The target is the protein-export chaperone SecB, from Pseudomonadota.

Target sequence: MNIRLVGYRVMNTVFNASIPILDTLSNISNMEMNEYSNSMNFDVVYPEHRPKDFFVLFNINLMEKDKMEEDSEGLFSIKFLSHFECDQDIDDKFKKSDFPIVNAPAIAYPFVRAFVNNYFINAGYEPVLLPTYNFVKFKDKHRK

Starting nanobody, numbered sequentially along the chain: EVQLVESGGGLVQAGGSLRLSCVASGITLRNNLLAWYRQPPGNERDWVATIYEDMLAYADSVKGRFTVSRDNAKNTLYLQMNSLEPEDTATYYCWDWINDIWGQGTLVTVSS

Modelled complex:
């Protein structure tokens, strides 16, 4: 059984530059995702009328406001939709496997990292490298 | 101000039907990823259904009984609930994934 990434789209991004940003940005790449005030979550969605398709929906937040000074907003967020196609119809065996919660997000995540890195460069800042994420190590967190 | 407001909840007998509405203001539901969740009394919030463009997805527990739809002209998300069971008793929430906004919820009670 093979999966391939057939497309992706950034659905939303928010950047709030009202906090001291240079020291904050330089520290992000030295952290694991889901440490300090950074978070990454994803959900898997299976369309009813597309038996070979599924979506991995990323929600990534950097410097979430609930972990920051009371007067600050969160620094950056992105919602990233990735679309995968399987070479066979998706069944319950596939849904319970590692494909949707390890393989698929591992294929899509580098595109999210590249977007974020280039976003900050293009906005006139130093690059921000999202930490790597070990989808194998954390697969039970995402199993449904 | 961006708001989602659910309505249409109430008391219904098992086997009955109910239609929930979620009206959005301050945002457009067109081209958005939208979902229904429900929180049974004393339990965690469970996913029910998702709509994005022509993608419709449902939890196994509601498949075949519930239908999610959207009216872009009225900026409203719908959940048609048929063949209701006591296990469907919960507060139902609509959710805007893009903006991470929840409604206040509407209570559905299904009596046996």
């Amino acid at each position: 059984m093979n999966i391939r990434l057939v497309g992706y789209r950034v659905m939303n991004t928010v950047f709030n530059a009202s906090i001291p940003i240079l020291d904050t940005l330089s520290n992000i790449s030295n952290m694991e995702m889901n440490e300090y005030s950074n978070s990454m979550n994803f959900d898997v969605v299976y369309p009813e009328h597309r038996p070979k398709d599924f979506f991995v929906l990323f929600n990534i937040n950097l410097m979430e406001k609930d972990k920051m000074e009371e007067d600050s907003e969160g620094l950056f967020s992105i919602k990233f939709l990735s679309h995968f196609e399987c070479d066979q119809d998706i069944d319950d065996k596939f849904k319970k496997s590692d494909f949707p919660i390890v393989n698929a997000p591992a294929i899509a995540y580098p595109f999210v990292r590249a977007f974020v890195n280039n976003y900050f460069i293009n906005a006139g800042y130093e690059p921000v490298l999202l930490p790597t994420y070990n989808f194998v190590k954390f697969k039970d967190k995402h199993r449904k | 101000e961006v708001q989602l407001v659910e309505s249409g909840g109430g008391l219904v007998q098992a086997g009955g039907s109910l239609r929930l509405s979620c009206v959005a203001s301050g945002i457009t539901l067109r081209n958005n990823l939208l979902a229904w969740y429900r929180q049974p009394p004393g339990n965690e919030r469970d996913w029910v259904a998702t709509i994005y463009e022509d993608m419709l997805a449902y939890a196994d527990s509601v498949k075949g009984r519930f239908t999610v739809s959207r009216d872009n002209a009225k900026n409203t998300l719908y959940l048609q609930m048929n063949s209701l069971e006591p296990e469907d008793t919960a507060t139902y929430y609509c959710w805007d994934w893009i903006n991470d906004i929840w409604g206040q919820g509407t209570l559905v009670t299904v009596s046996s």

All structures and outcomes here are computed, so any statement about binding is a prediction rather than a measurement.

## W97N+I98M

Problem: In the binder's CDR3, W97 lies against the target's M11, L57 and K79, and I98 touches target M11 and N12. How does W97N+I98M fare?

Solution: Predicted affinity decreases, and the variant has no reliable placement. Small, polar asparagine probably cannot cover the surface that tryptophan does.

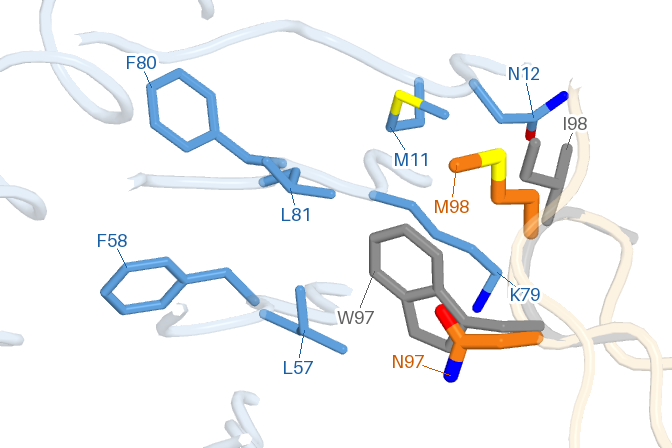
W97N+I98M overlaid on the earlier pose near target M11, L57 and K79, with old side chains gray, new ones orange and target residues blue. Only one of the repeated predictions is pictured each time, with dashes for its possible hydrogen bonds; the text follows the consensus of the predictions, so the two can differ.

## L33A+D54F

Problem: The binder's L33, in CDR1, touches target L57, while D54, in CDR2, forms a salt bridge with target R50. What does L33A+D54F do?

Solution: The pair is predicted to be harmful, leaving the binding mode uncertain. Alanine shortens a hydrophobic contact and phenylalanine removes a charge, and either could be responsible.

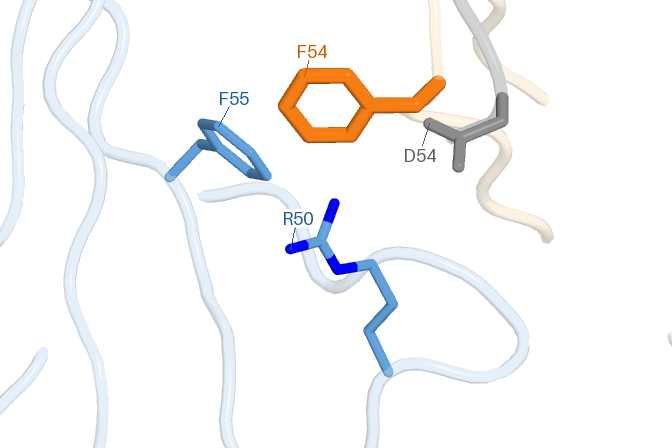
D54F beside target R50 and F55.

## Y52Q+Y58F

Problem: In CDR2, Y52 hydrogen-bonds to the target's R9 and nestles against its M11 and L81. Binder Y58 rests on target E48. What follows from Y52Q+Y58F?

Solution: This variant is expected to be a weaker binder, with no settled pose. Glutamine can hydrogen-bond, but is likely a poor substitute for a ring against hydrophobic side chains.

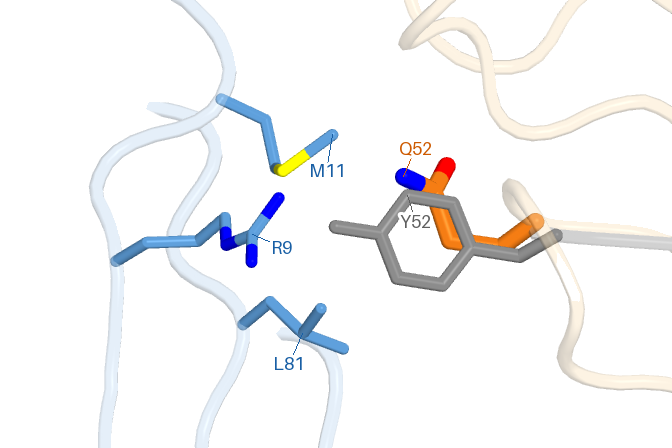
Y52Q with target R9, M11 and L81.

## Y52K+W97F

Problem: Binder Y52 and W97 both touch the target's M11. What happens with Y52K+W97F?

Solution: The predicted effect is negative, and the model cannot place the nanobody with confidence. Lysine may be repelled by target R9, though its effect is not isolated.

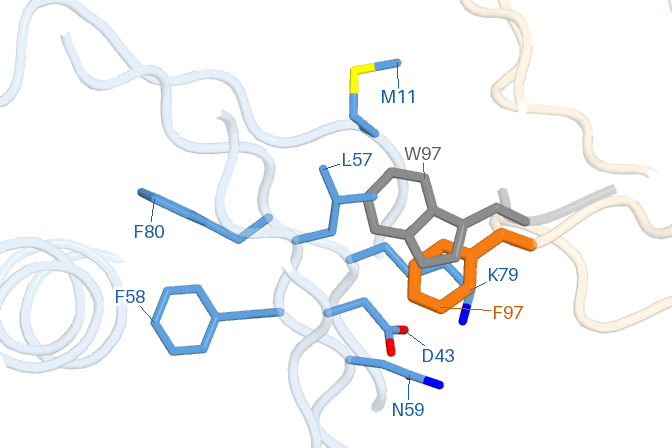
W97F overlaid on the earlier pose, near target M11, L57 and K79.

## A57S+W97F

Problem: Binder A57, in CDR2, only grazes target V45, Y46 and E48. W97 has a backbone hydrogen bond to target K79 besides its packing. How does A57S+W97F compare?

Solution: It is computed to be unfavorable. No dependable pose emerges, so contacts cannot explain the result.

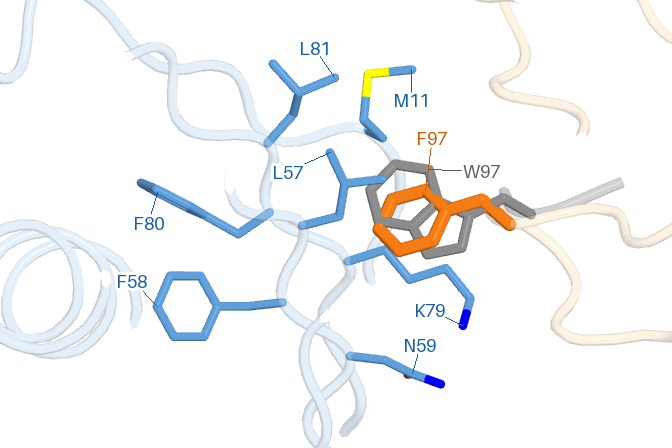
W97F among target M11, L57, F58 and K79.

## W97F+I98N

Problem: Binder W97 and I98 share the target's M11, with I98 also reaching target N12. What does W97F+I98N bring?

Solution: Predicted affinity increases greatly, and this variant becomes the current lead. F97 contacts target M11, L57, F58 and K79. N98 still touches target M11, hydrogen-bonds to its backbone, and uses its own backbone to bond with target N12. Binder D100 also gains a hydrogen bond to target N59 and contact with K79.

Asparagine's amide plausibly suits the exposed backbone of this target strand, although the two changes arrive together.

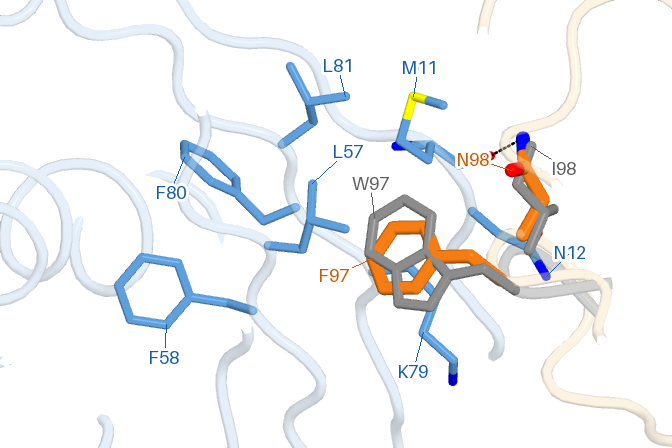
W97F+I98N with target M11, N12, L57 and K79.

## T50W+Y52D

Problem: In CDR2, T50 sits against target V45, and Y52 spans target R9, M11 and L81. What is the effect of T50W+Y52D?

Solution: The variant is expected to be a much weaker binder than the current lead, and its position is unresolved. Tryptophan may be too bulky, while aspartate gives up tyrosine's ring.

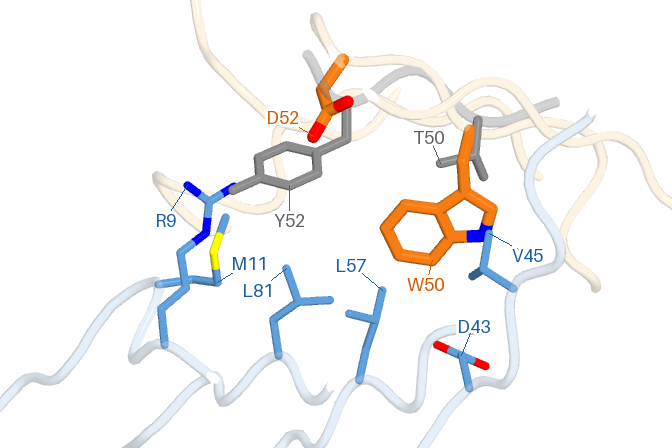
T50W+Y52D near target R9, M11, V45 and L81.

## L56I+N98T

Problem: CDR2's L56 makes a backbone-to-backbone hydrogen bond with target E48, and N98 bonds to target M11 and N12. How does L56I+N98T do?

Solution: The predicted effect is strongly negative, with no trustworthy pose. Threonine is shorter than asparagine and may not reach the backbone of target M11.

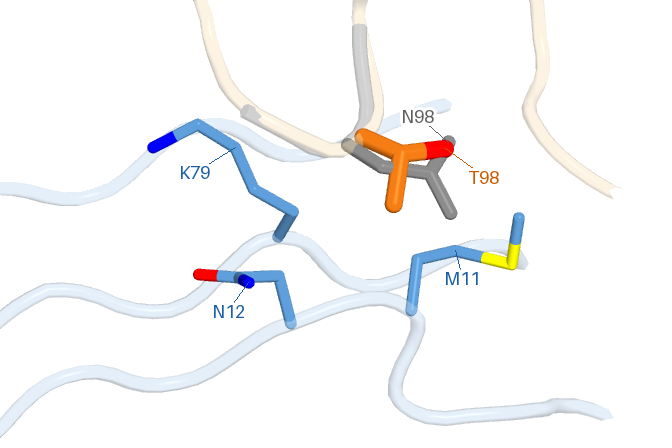
N98T beside target M11 and N12.

## Y52N+A57L

Problem: Binder Y52 engages target R9, M11 and L81, while A57 skims the target from V45 to E48. Where does Y52N+A57L lead?

Solution: Predicted affinity decreases sharply, and docking becomes uncertain. Losing the tyrosine ring may be costly, and leucine may crowd the target loop.

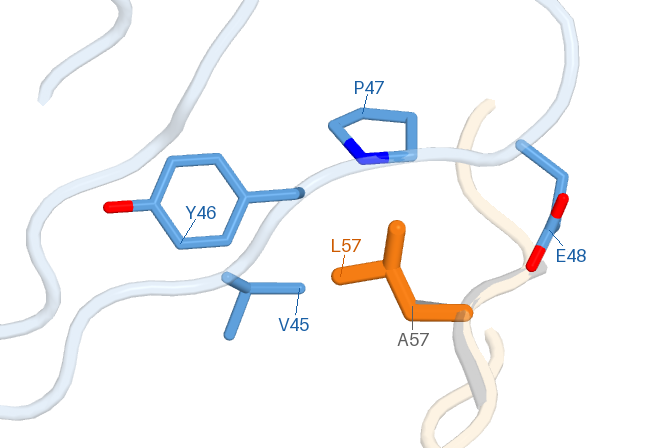
A57L overlaid on the earlier pose, along target V45 to E48.

## E53H+Y58F

Problem: CDR2's E53 forms a salt bridge with target R9, and binder Y58 leans on target E48. What does E53H+Y58F do?

Solution: It is predicted to be harmful. The binder's F58 still rests on target E48, but H53 finds no lasting partner. The lost charge pair is the likelier cause.

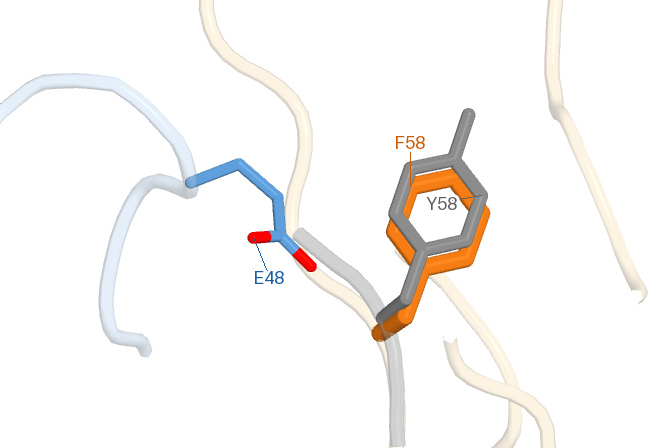
Y58F against target E48.

## L56F+N98D

Problem: Binder L56 holds target E48 through its backbone, and N98 hydrogen-bonds to the backbone of target M11. What comes of L56F+N98D?

Solution: The pair is computed to be highly unfavorable and yields no convincing complex. Aspartate lacks asparagine's side-chain hydrogen-bond donor, which may matter here, though phenylalanine's bulk could also contribute.

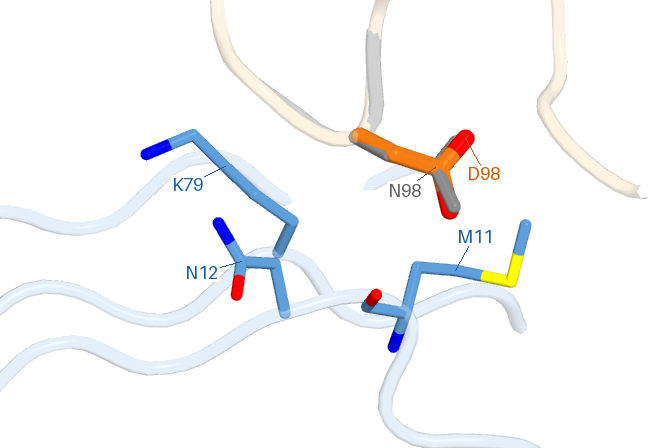
N98D overlaid on the earlier pose, near target M11 and N12.

## A57Y+D100T

Problem: Binder A57 lightly brushes target V45 to E48. CDR3's D100 hydrogen-bonds to target N59 and touches K79. How does A57Y+D100T turn out?

Solution: A large decrease in affinity is predicted, without a well-defined pose. Tyrosine may not fit where alanine does, and threonine removes a negative charge near the target's lysine.

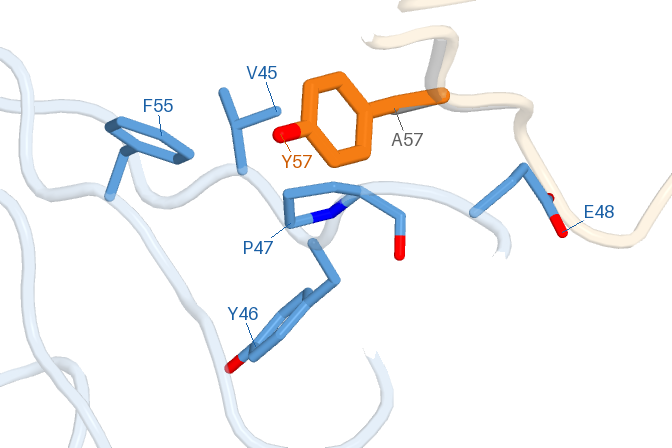
A57Y overlaid on the earlier pose, near target V45 to E48 and F55.

## F97W+N99Y

Problem: Binder F97 contacts target M11, L57, F58 and K79, while N99, also in CDR3, hardly reaches target N12. What happens with F97W+N99Y?

Solution: The pair is predicted to be helpful and is carried into the current lead. W97 covers target M11, L57, K79, F80 and L81 and regains its backbone bond to K79. Y99 settles against target N12.

Binder D100 loses its contacts, and framework K63 loses a salt bridge to target E48. The broader aromatic packing presumably outweighs these losses.

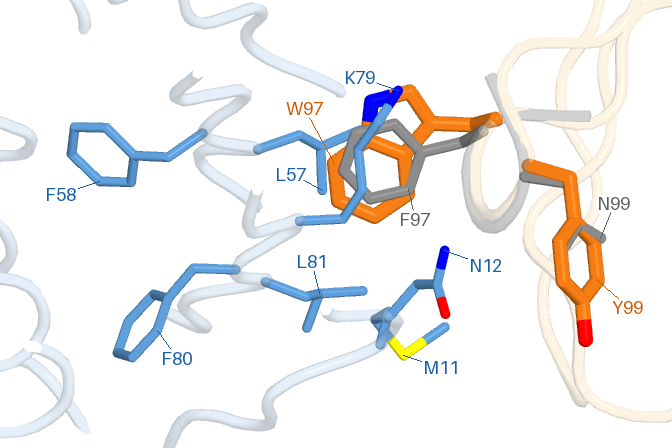
F97W+N99Y with target M11, N12, L57 and K79.

## E53D+W97F

Problem: Binder E53 pairs with target R9, and W97 lies across the target's M11, L57 and K79 to L81. What is the result of E53D+W97F?

Solution: This variant is expected to be a far weaker binder. D53 makes no stable contact, and binder D54 loses its salt bridge to target R50. F97 returns to its earlier contacts, as does D100.

Because F97 has already served in a lead, suspicion falls on aspartate, which keeps the charge but may be too short to reach R9.

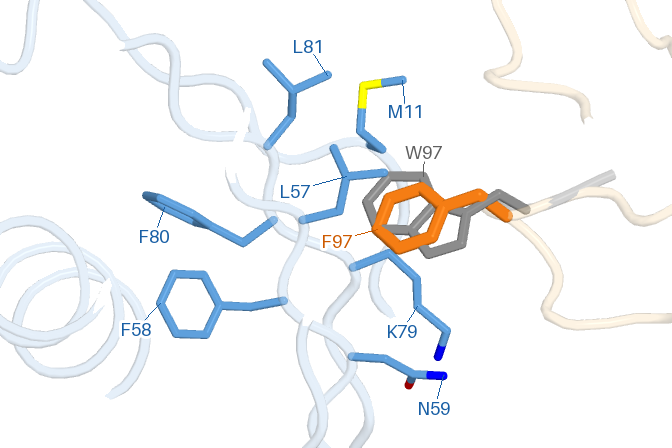
W97F near target M11, L57, F58 and K79.

## L56I+Y58H

Problem: Binder L56 bonds backbone to backbone with target E48, which Y58 now only just touches. How does L56I+Y58H fare?

Solution: Predicted affinity increases, and both changes are kept. I56 preserves the backbone bond. H58 presses against target E48 and hydrogen-bonds to it through both side chain and backbone, which likely explains the gain. Isoleucine's presence here also suggests that N98T was the trouble in L56I+N98T.

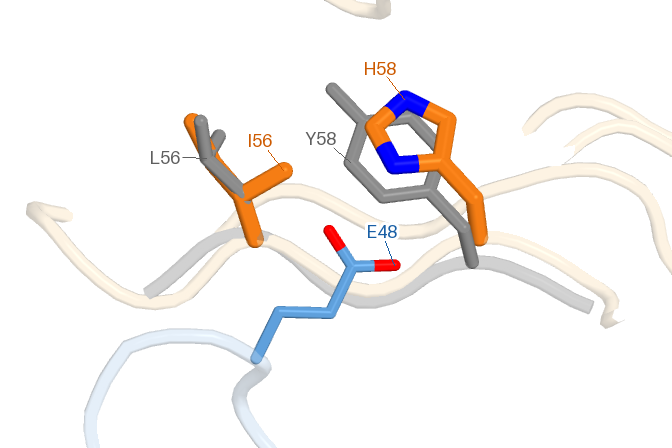
L56I+Y58H beside target E48.

## What SecB wants from a binder

The best design carries L56I+Y58H+I98N+N99Y and is expected to be a much stronger binder than the start, with a confidently modelled interface.

Final sequence: EVQLVESGGGLVQAGGSLRLSCVASGITLRNNLLAWYRQPPGNERDWVATIYEDMIAHADSVKGRFTVSRDNAKNTLYLQMNSLEPEDTATYYCWDWNYDIWGQGTLVTVSS

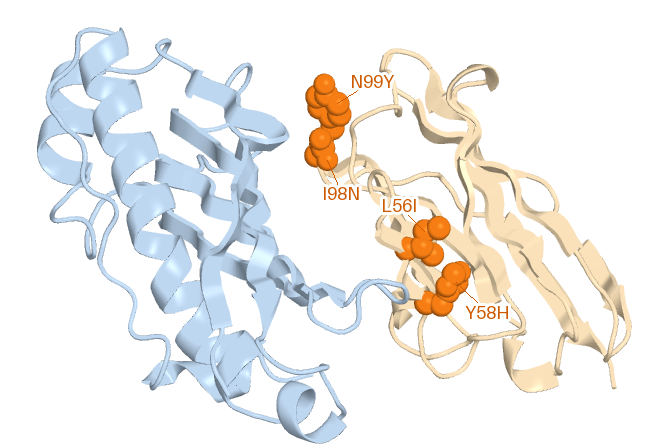
The final complex, with the target pale blue, the binder pale orange and side chains that differ from the start as orange spheres.

Every variant pairs two changes, so lessons about single positions are inferences. In CDR3, the predictions favor tryptophan or phenylalanine at 97 over the target's M11, L57 and K79. They favor asparagine at 98 to hydrogen-bond along target M11 and N12, and tyrosine at 99 against N12.

In CDR2, they favor Y52 against target R9, M11 and L81, with acidic E53 and D54 facing target R9 and R50. Target E48 is well met by the backbone of isoleucine or leucine at 56 and by histidine at 58. The binder's L33, T50 and M55 complete the packing on target L57, V45, P47 and F55.

The predictions argue against replacing the binder's Y52 ring with a polar or charged side chain, shortening or neutralizing E53, putting bulk at 50 or 57, and trading N98 for threonine or aspartate.